Fitting a nanobody to a CHAD domain protein

A proline sits in a loop of the target, a CHAD domain-containing protein from Chloroflexota, next to a helical surface that mixes hydrophobic and charged side chains. Together they formed the site for a designed nanobody.

The target sequence: MSDLYNQIVDDRGSLERLVARIPGFNGYMERSARRTADRLLRDYIASQMALRIKRFASLEKQLLDAGHMNLMSKTRRIKSRMQTYHDKIKTAAPKHSGFFEKVKIGADELERIYRFDEAQIHHVEQFDPVLEQMEAAIRASADIEAVLTEFDALCDDVDKAFAQREDVIIQLGTSI

The starting nanobody: EVQLVESGGGLVQAGGSLRLSCVASGITLENKVMAWYRQPPGNERDWVATIFNEITLYADSVKGRFTVSRDNAKNTLYLQMNSLEPEDTATYYCWDSHRQIWGQGTLVTVSS

Predicted complex (target, then binder):
Amino acid sequence: MSDLYNQIVDDRGSLERLVARIPGFNGYMERSARRTADRLLRDYIASQMALRIKRFASLEKQLLDAGHMNLMSKTRRIKSRMQTYHDKIKTAAPKHSGFFEKVKIGADELERIYRFDEAQIHHVEQFDPVLEQMEAAIRASADIEAVLTEFDALCDDVDKAFAQREDVIIQLGTSI
Amino acid sequence: EVQLVESGGGLVQAGGSLRLSCVASGITLENKVMAWYRQPPGNERDWVATIFNEITLYADSVKGRFTVSRDNAKNTLYLQMNSLEPEDTATYYCWDSHRQIWGQGTLVTVSS
């Protein structure tokens, strides 16, 4: 029995949870499919952020309709940060030509990549409770600026998660 | 409210082709993970194909014969089925992963 294989399969089920979100996703196990798997996960994470950007834009319109024009510079800045993250994750392929075909990635490194990918999804999902708070704050016409400030922390979290994953990819590329 | 409505099923002879449609209402398909599943008579639902944006994934049993596609302007998901076999006989469903919503299904019968 391979301890490395069992560690990947048993590690909090990160691969299993990724498969549940994208039917047909097979992970990074097959070297020939790794480029497709990386693009798929990046596009998935970007698509999840895009849903939150769309909801934020809808709430921004509600703020305008409710007469809170003084907050528009803050909402535009937050939306821009969310869009920047979306664009970064969507286009962040490894720079090394042939990286996925040539790099020998061990089981520990694969598990780290799965955990970072799942962690990024969880950070994007953390926008949901704050978006609900924003909607409630708009209806109450109270505490709106405080809720908007929470979005800056959320943006910091997704940027950090992205940077941590990129560090692992760069490290793997330099150890060829 | 939010609905997925499949159409295009029917009776077809082995080797033939069909194109299924799934029209979404109350939800937009853009940026969503959409899938086709099928339920053969007396069996569980099996995954067939997945699409989001420009990425497509296929079950081994349909790879090379089926093509999933999407028209965002018409808010419609398609499944082009070629070289149909009797084993492809099933009720076909489209599925939205975000809200986990199923359509009502469309029956495909492949006769030999």

Residues are numbered sequentially along each chain, without an antibody numbering scheme. All structures and effects were computed, and none was measured by experiment.

At the start, the target's loop residues Pro23 and Gly24 met the nanobody's Trp47, Thr50, Leu57 and Trp95, while the nanobody's Val33, Phe52, Ile55 and His98 lay along the helical surface. A script made substitutions in the best design so far, called the current lead.

The first design was Trp95→Ser/Ser97→Gln, in the binding loop CDR3. Trp95 had rested on the target's Pro23, and Ser97 had grazed its Arg21. The predicted consequence for complex formation was a loss. No reliable pose emerged, perhaps because the proline had lost an aromatic partner, though neither substitution was tested alone.

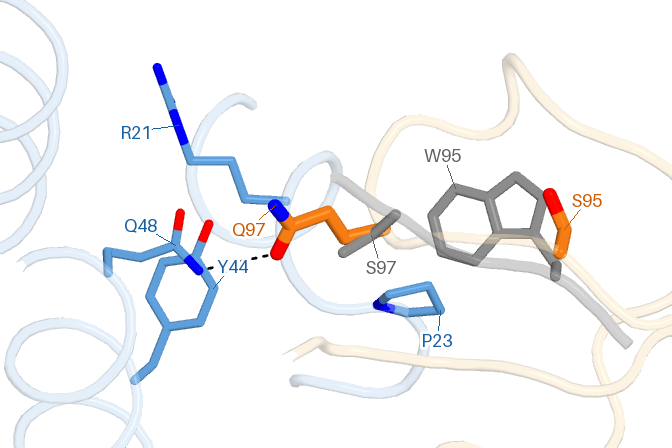
Trp95→Ser/Ser97→Gln, with old side chains gray, new ones orange, and the target's Arg21, Pro23, Tyr44 and Gln48 blue. Throughout, dashed lines are the polar contacts of just the one model drawn; the text counts only contacts that most of the models share.

Asn53→Met/Glu54→Ser changed two CDR2 residues that had brushed the target's Ser47 and Arg39, respectively. The pair impaired predicted binding. Ser54 hydrogen-bonded to Arg39, while Met53 only skimmed the target's Asp43 and Lys90. A greasy methionine between charged groups may have cost more than the new bond returned.

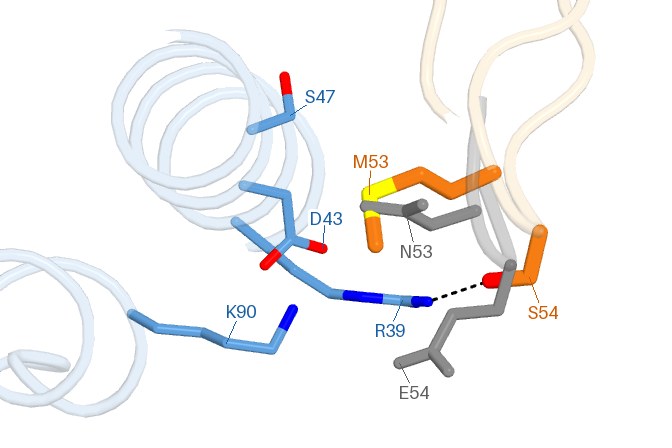
Asn53→Met/Glu54→Ser near the target's Arg39, Asp43, Ser47 and Lys90.

Thr28→Ile altered a CDR1 residue just within reach of the target's Lys54. Relative to the current lead, it was predicted to bind about the same. The isoleucine found no lasting partner, suggesting that little depended on this peripheral contact. The starting design stayed in the lead.

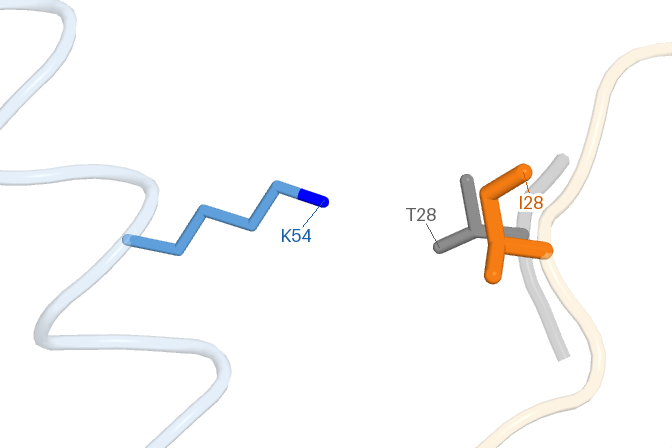
Thr28→Ile beside the target's Lys54.

Thr50→Phe replaced the CDR2 residue that hydrogen-bonded to the backbone of the target's Pro23. The modelled complex appeared far less stable than the current lead and had no trustworthy pose. Phenylalanine lacks a hydroxyl for that bond, and its ring may also have crowded the loop.

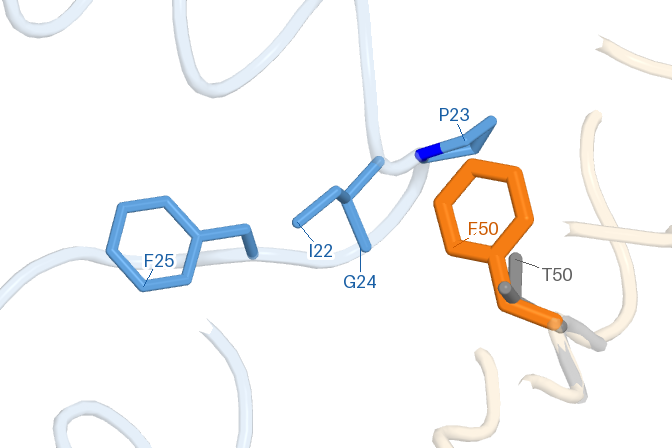
Thr50→Phe laid onto the earlier pose, with the target's Ile22 through Phe25.

Ile55→Ser changed a CDR2 side chain that lay against the target's Arg39, Leu40 and Asp43. For complex formation, the computed result was a gain. Ser55 hydrogen-bonded to Asp43, and the nanobody's Asn53 settled against the target's Ser47. A small hydroxyl probably suited this charged patch better than a hydrocarbon did. This design became the current lead.

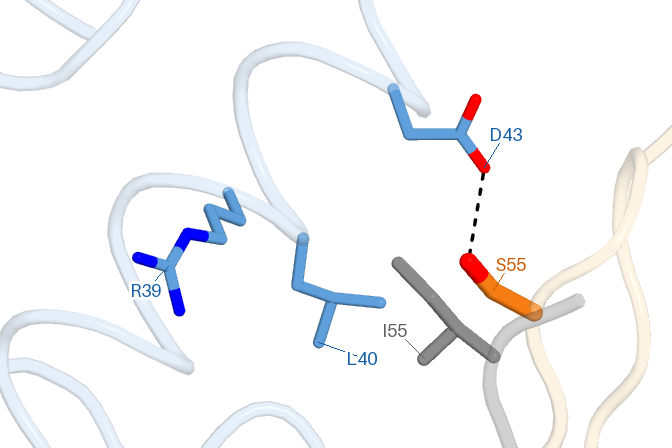
Ile55→Ser with the target's Arg39, Leu40 and Asp43.

Leu57→Thr, also in CDR2, shortened a residue that covered the target's Gly24 and Leu40. It sharply impaired predicted binding. The nanobody adopted a different pose, with Thr57 against the target's Ala33. Threonine may have been too short and polar to span loop and helix as leucine had.

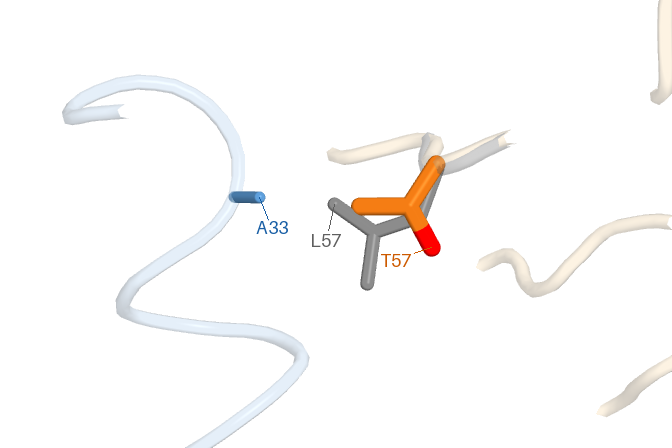
Leu57→Thr near the target's Ala33, with the old binder laid onto the new pose.

Val33→Ile/Leu57→Phe enlarged two hydrophobic residues: Val33 in CDR1, which touched the target's Tyr44, and Leu57, over its Gly24 and Leu40. Relative to the current lead, the design was expected to bind far worse. It could not be placed with confidence. Extra bulk may have spoiled a close fit at either position.

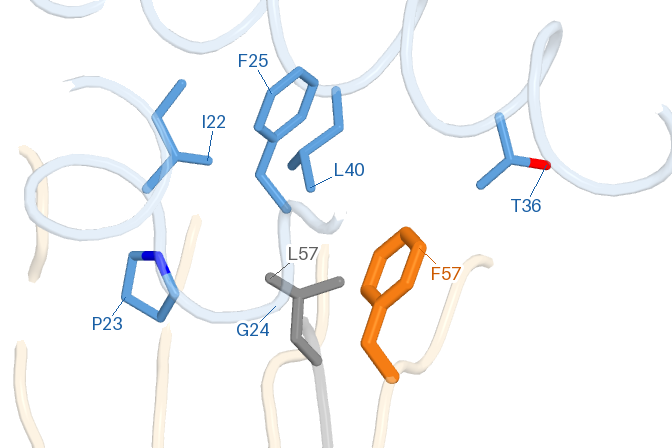
Leu57→Phe with the target's Ile22 through Phe25, Thr36 and Leu40.

Leu57→Asn put an amide where leucine had met the target's Gly24 and Leu40. With it, the modelled complex appeared much less stable, and no dependable pose was found. Asparagine is close to leucine in size, so this spot probably needed hydrophobic character.

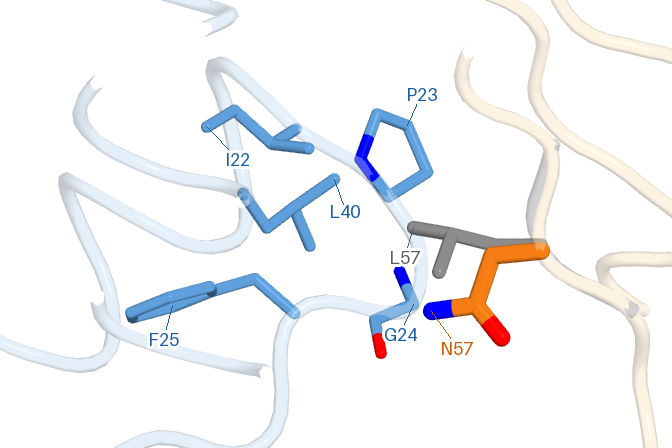
Leu57→Asn laid onto the earlier pose, with the target's Ile22 through Phe25 and Leu40.

Asn31→Asp/Ala35→Lys added two charges to CDR1, where Asn31 leaned on the target's Leu51 and Ala35 just reached its Pro23. The predicted consequence was a large loss, with no convincing pose. Either charge could have been costly beside a nonpolar partner, and lysine may also have lacked room.

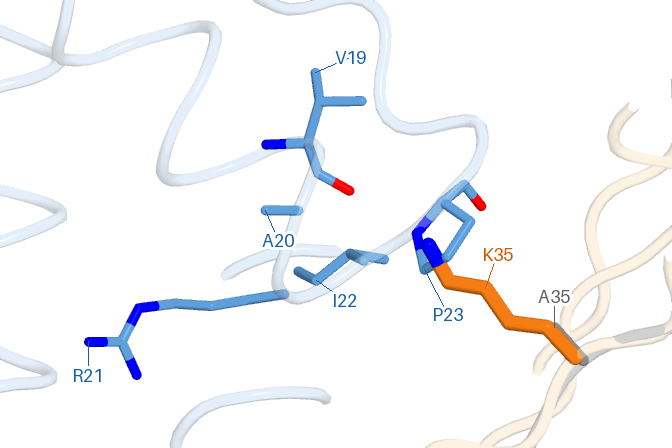
Ala35→Lys laid onto the earlier pose, with the target's Val19 through Pro23.

Thr50→Ala trimmed the residue that both pressed on the target's Pro23 and bonded to its backbone. This greatly weakened predicted binding and left the pose uncertain. Alanine could hardly have crowded the loop, which points to the lost hydroxyl and packing as the likely cause.

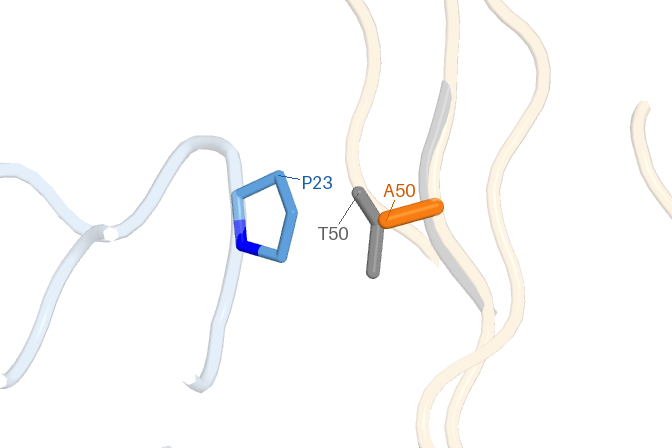
Thr50→Ala laid onto the earlier pose, with the target's Pro23.

Asn31→Phe/Phe52→Asp changed the neighbour of the target's Leu51 and the CDR2 ring that covered its Ile22, Leu40, Asp43 and Tyr44. Against the current lead, it was predicted to bind far worse. In a different pose, Phe31 made a backbone hydrogen bond with the target's Arg39, while Asp52 formed a salt bridge to that arginine and a hydrogen bond to the target's Thr36. These polar links apparently could not replace the original packing.

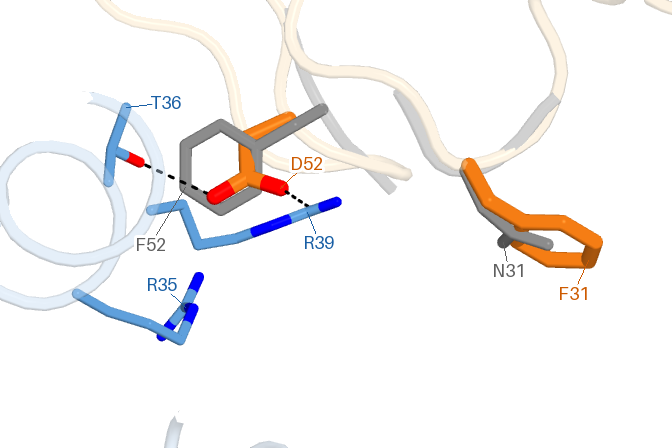
Asn31→Phe/Phe52→Asp near the target's Arg35, Thr36 and Arg39, with the old binder laid onto the new pose.

Val33→Ile/Asn53→Gly came next. Val33 had touched the target's Tyr44, and Asn53 had lain against its Asp43 and Ser47, hydrogen-bonding to the aspartate. The modelled complex appeared far less stable. Ile33 still met Tyr44, but Gly53 only grazed Ser47. Losing the bond to Asp43 is a plausible reason, although the isoleucine may have contributed.

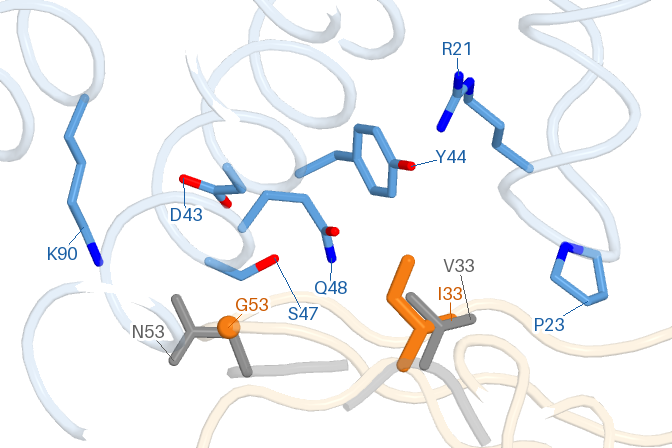
Val33→Ile/Asn53→Gly with target residues including Asp43, Tyr44 and Ser47.

Ser55→Gly removed another side chain that hydrogen-bonded to the target's Asp43. The computed effect on complex formation was a loss. Gly55 held no steady contact, and the pose shifted. The nanobody's Val33 gained the target's Leu40 and Asp43, and its Ala35 gained Pro23, but its Asn31 left Leu51 and its Phe52 left Ile22 and Tyr44. The serine had probably helped hold CDR2 in register.

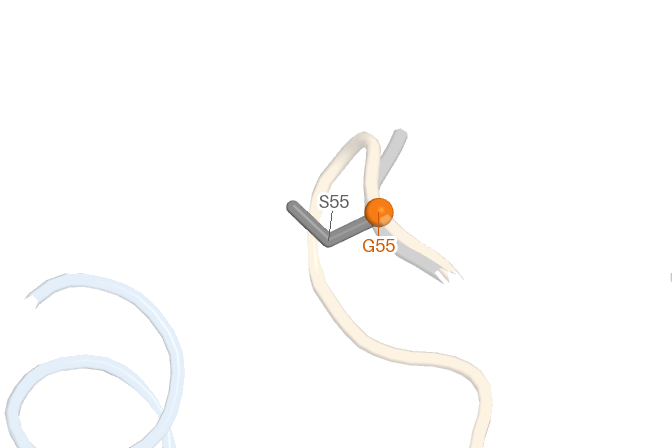
Ser55→Gly, with the old binder laid onto the new pose.

Phe52→Ile/His98→Asn replaced the ring over the target's Ile22, Leu40, Asp43 and Tyr44, along with a CDR3 histidine that had no steady partner in the current lead. The pair improved predicted binding. Ile52 kept all those contacts except Ile22, and Asn98 hydrogen-bonded to the target's Gln48. The nanobody's Ser55 added packing on Leu40 and a backbone hydrogen bond with Asp43, while its Ala35 took over from Trp95 against the target's Pro23. A smaller hydrophobe may have let CDR2 sit closer, or the new CDR3 bond may have mattered more. Both substitutions joined Ser55 in the current lead.

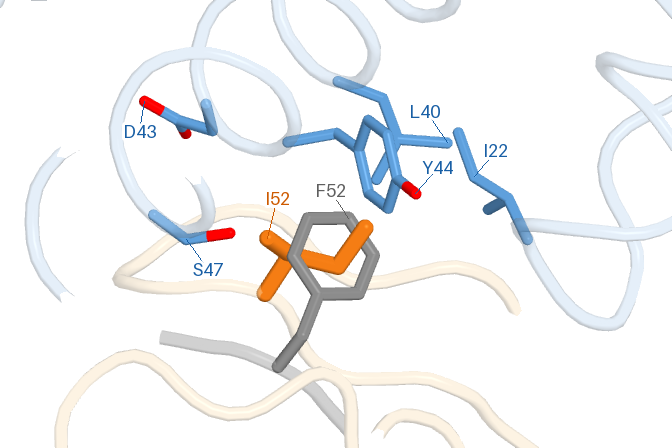
Phe52→Ile with the target's Ile22, Leu40, Asp43, Tyr44 and Ser47.

Ala35→Val/Thr50→Met enlarged two residues resting on the target's Pro23, including the threonine bonded to its backbone. Relative to the new lead, the design was expected to bind much worse. No reliable pose emerged, consistent with crowding at the proline, loss of the bond, or both.

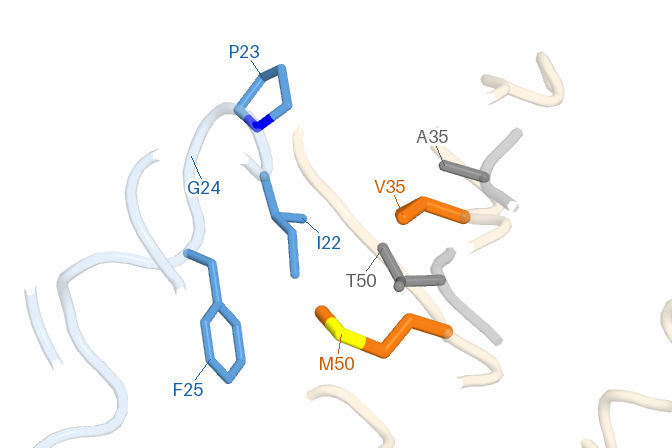
Ala35→Val/Thr50→Met with the target's Ile22 through Phe25.

Ala35→Pro/Asn98→Arg changed the alanine against the target's Pro23 and the asparagine bonded to its Gln48. Carrying these, the modelled complex appeared far less stable. The nanobody sat differently, with Pro35 skimming the target's Gln133 and Arg98 lacking a consistent partner. Proline may have distorted the backbone, or arginine may have been too long for the Gln48 contact.

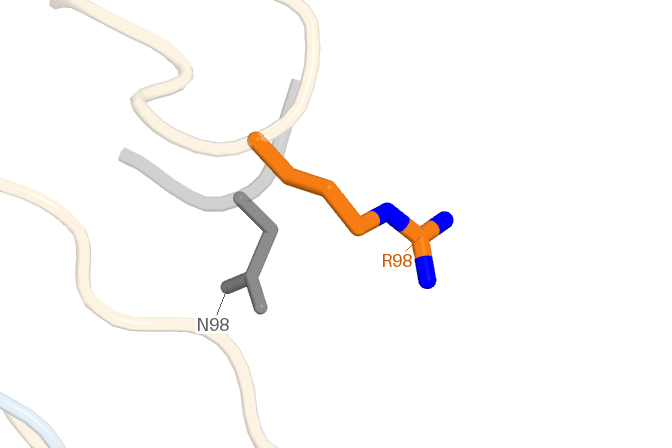
Asn98→Arg, with the old binder laid onto the new pose.

Thr50→Met, on its own, replaced the threonine that packed against and bonded to the target's Pro23. The predicted consequence was a large loss, and the pose was unresolved. Methionine was thus damaging even without Val35, probably because, like phenylalanine and alanine, it offered no hydroxyl.

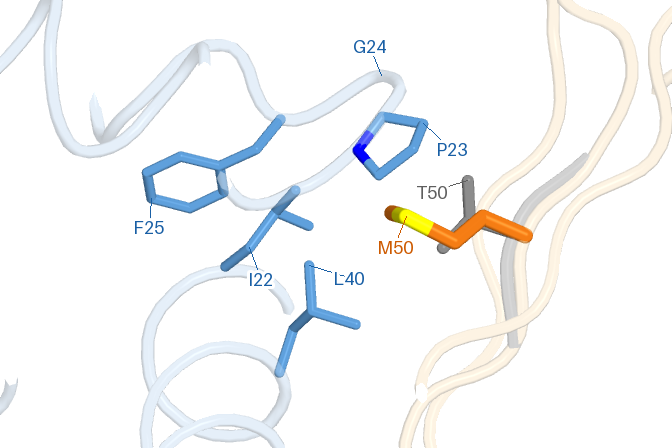
Thr50→Met laid onto the earlier pose, with the target's Ile22 through Phe25 and Leu40.

The best design overall carried Phe52→Ile/Ile55→Ser/His98→Asn. It was predicted to bind far better than the start, with moderate confidence in the modelled interface.

Its sequence: EVQLVESGGGLVQAGGSLRLSCVASGITLENKVMAWYRQPPGNERDWVATIINESTLYADSVKGRFTVSRDNAKNTLYLQMNSLEPEDTATYYCWDSNRQIWGQGTLVTVSS

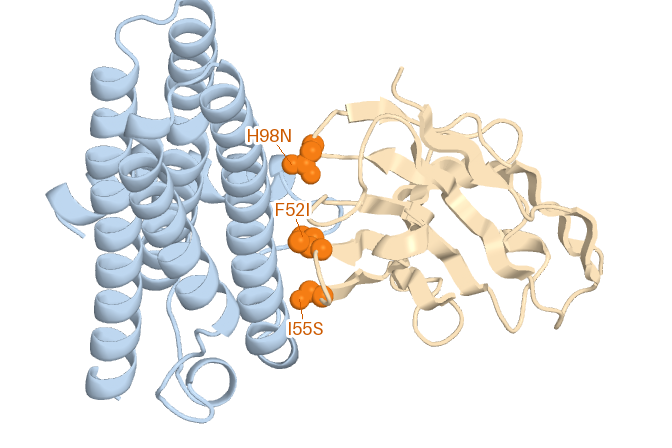
The final complex, with the target pale blue, the binder pale orange and side chains that differ from the start as orange spheres.

At the target's Pro23 and Gly24, the predictions favored a close fit built from the nanobody's Thr50, Leu57, Ala35 and the untested Trp47. Position 50 appeared to need threonine's hydrogen bond to the backbone, and position 57 a leucine-like hydrophobe. A small residue looked safest at 35, though it was only ever changed alongside another position.

On the helical surface, they favored a compact hydrophobe at nanobody position 52 against the target's Leu40 and Tyr44, with valine retained at 33. Small hydrogen-bonding side chains suited the polar partners: Asn53 and Ser55 for the target's Asp43, and Asn98 for its Gln48. They argued against bulk or charge around the proline, polar residues at 57 and probably 52, and glycine in place of the side chains that reached Asp43.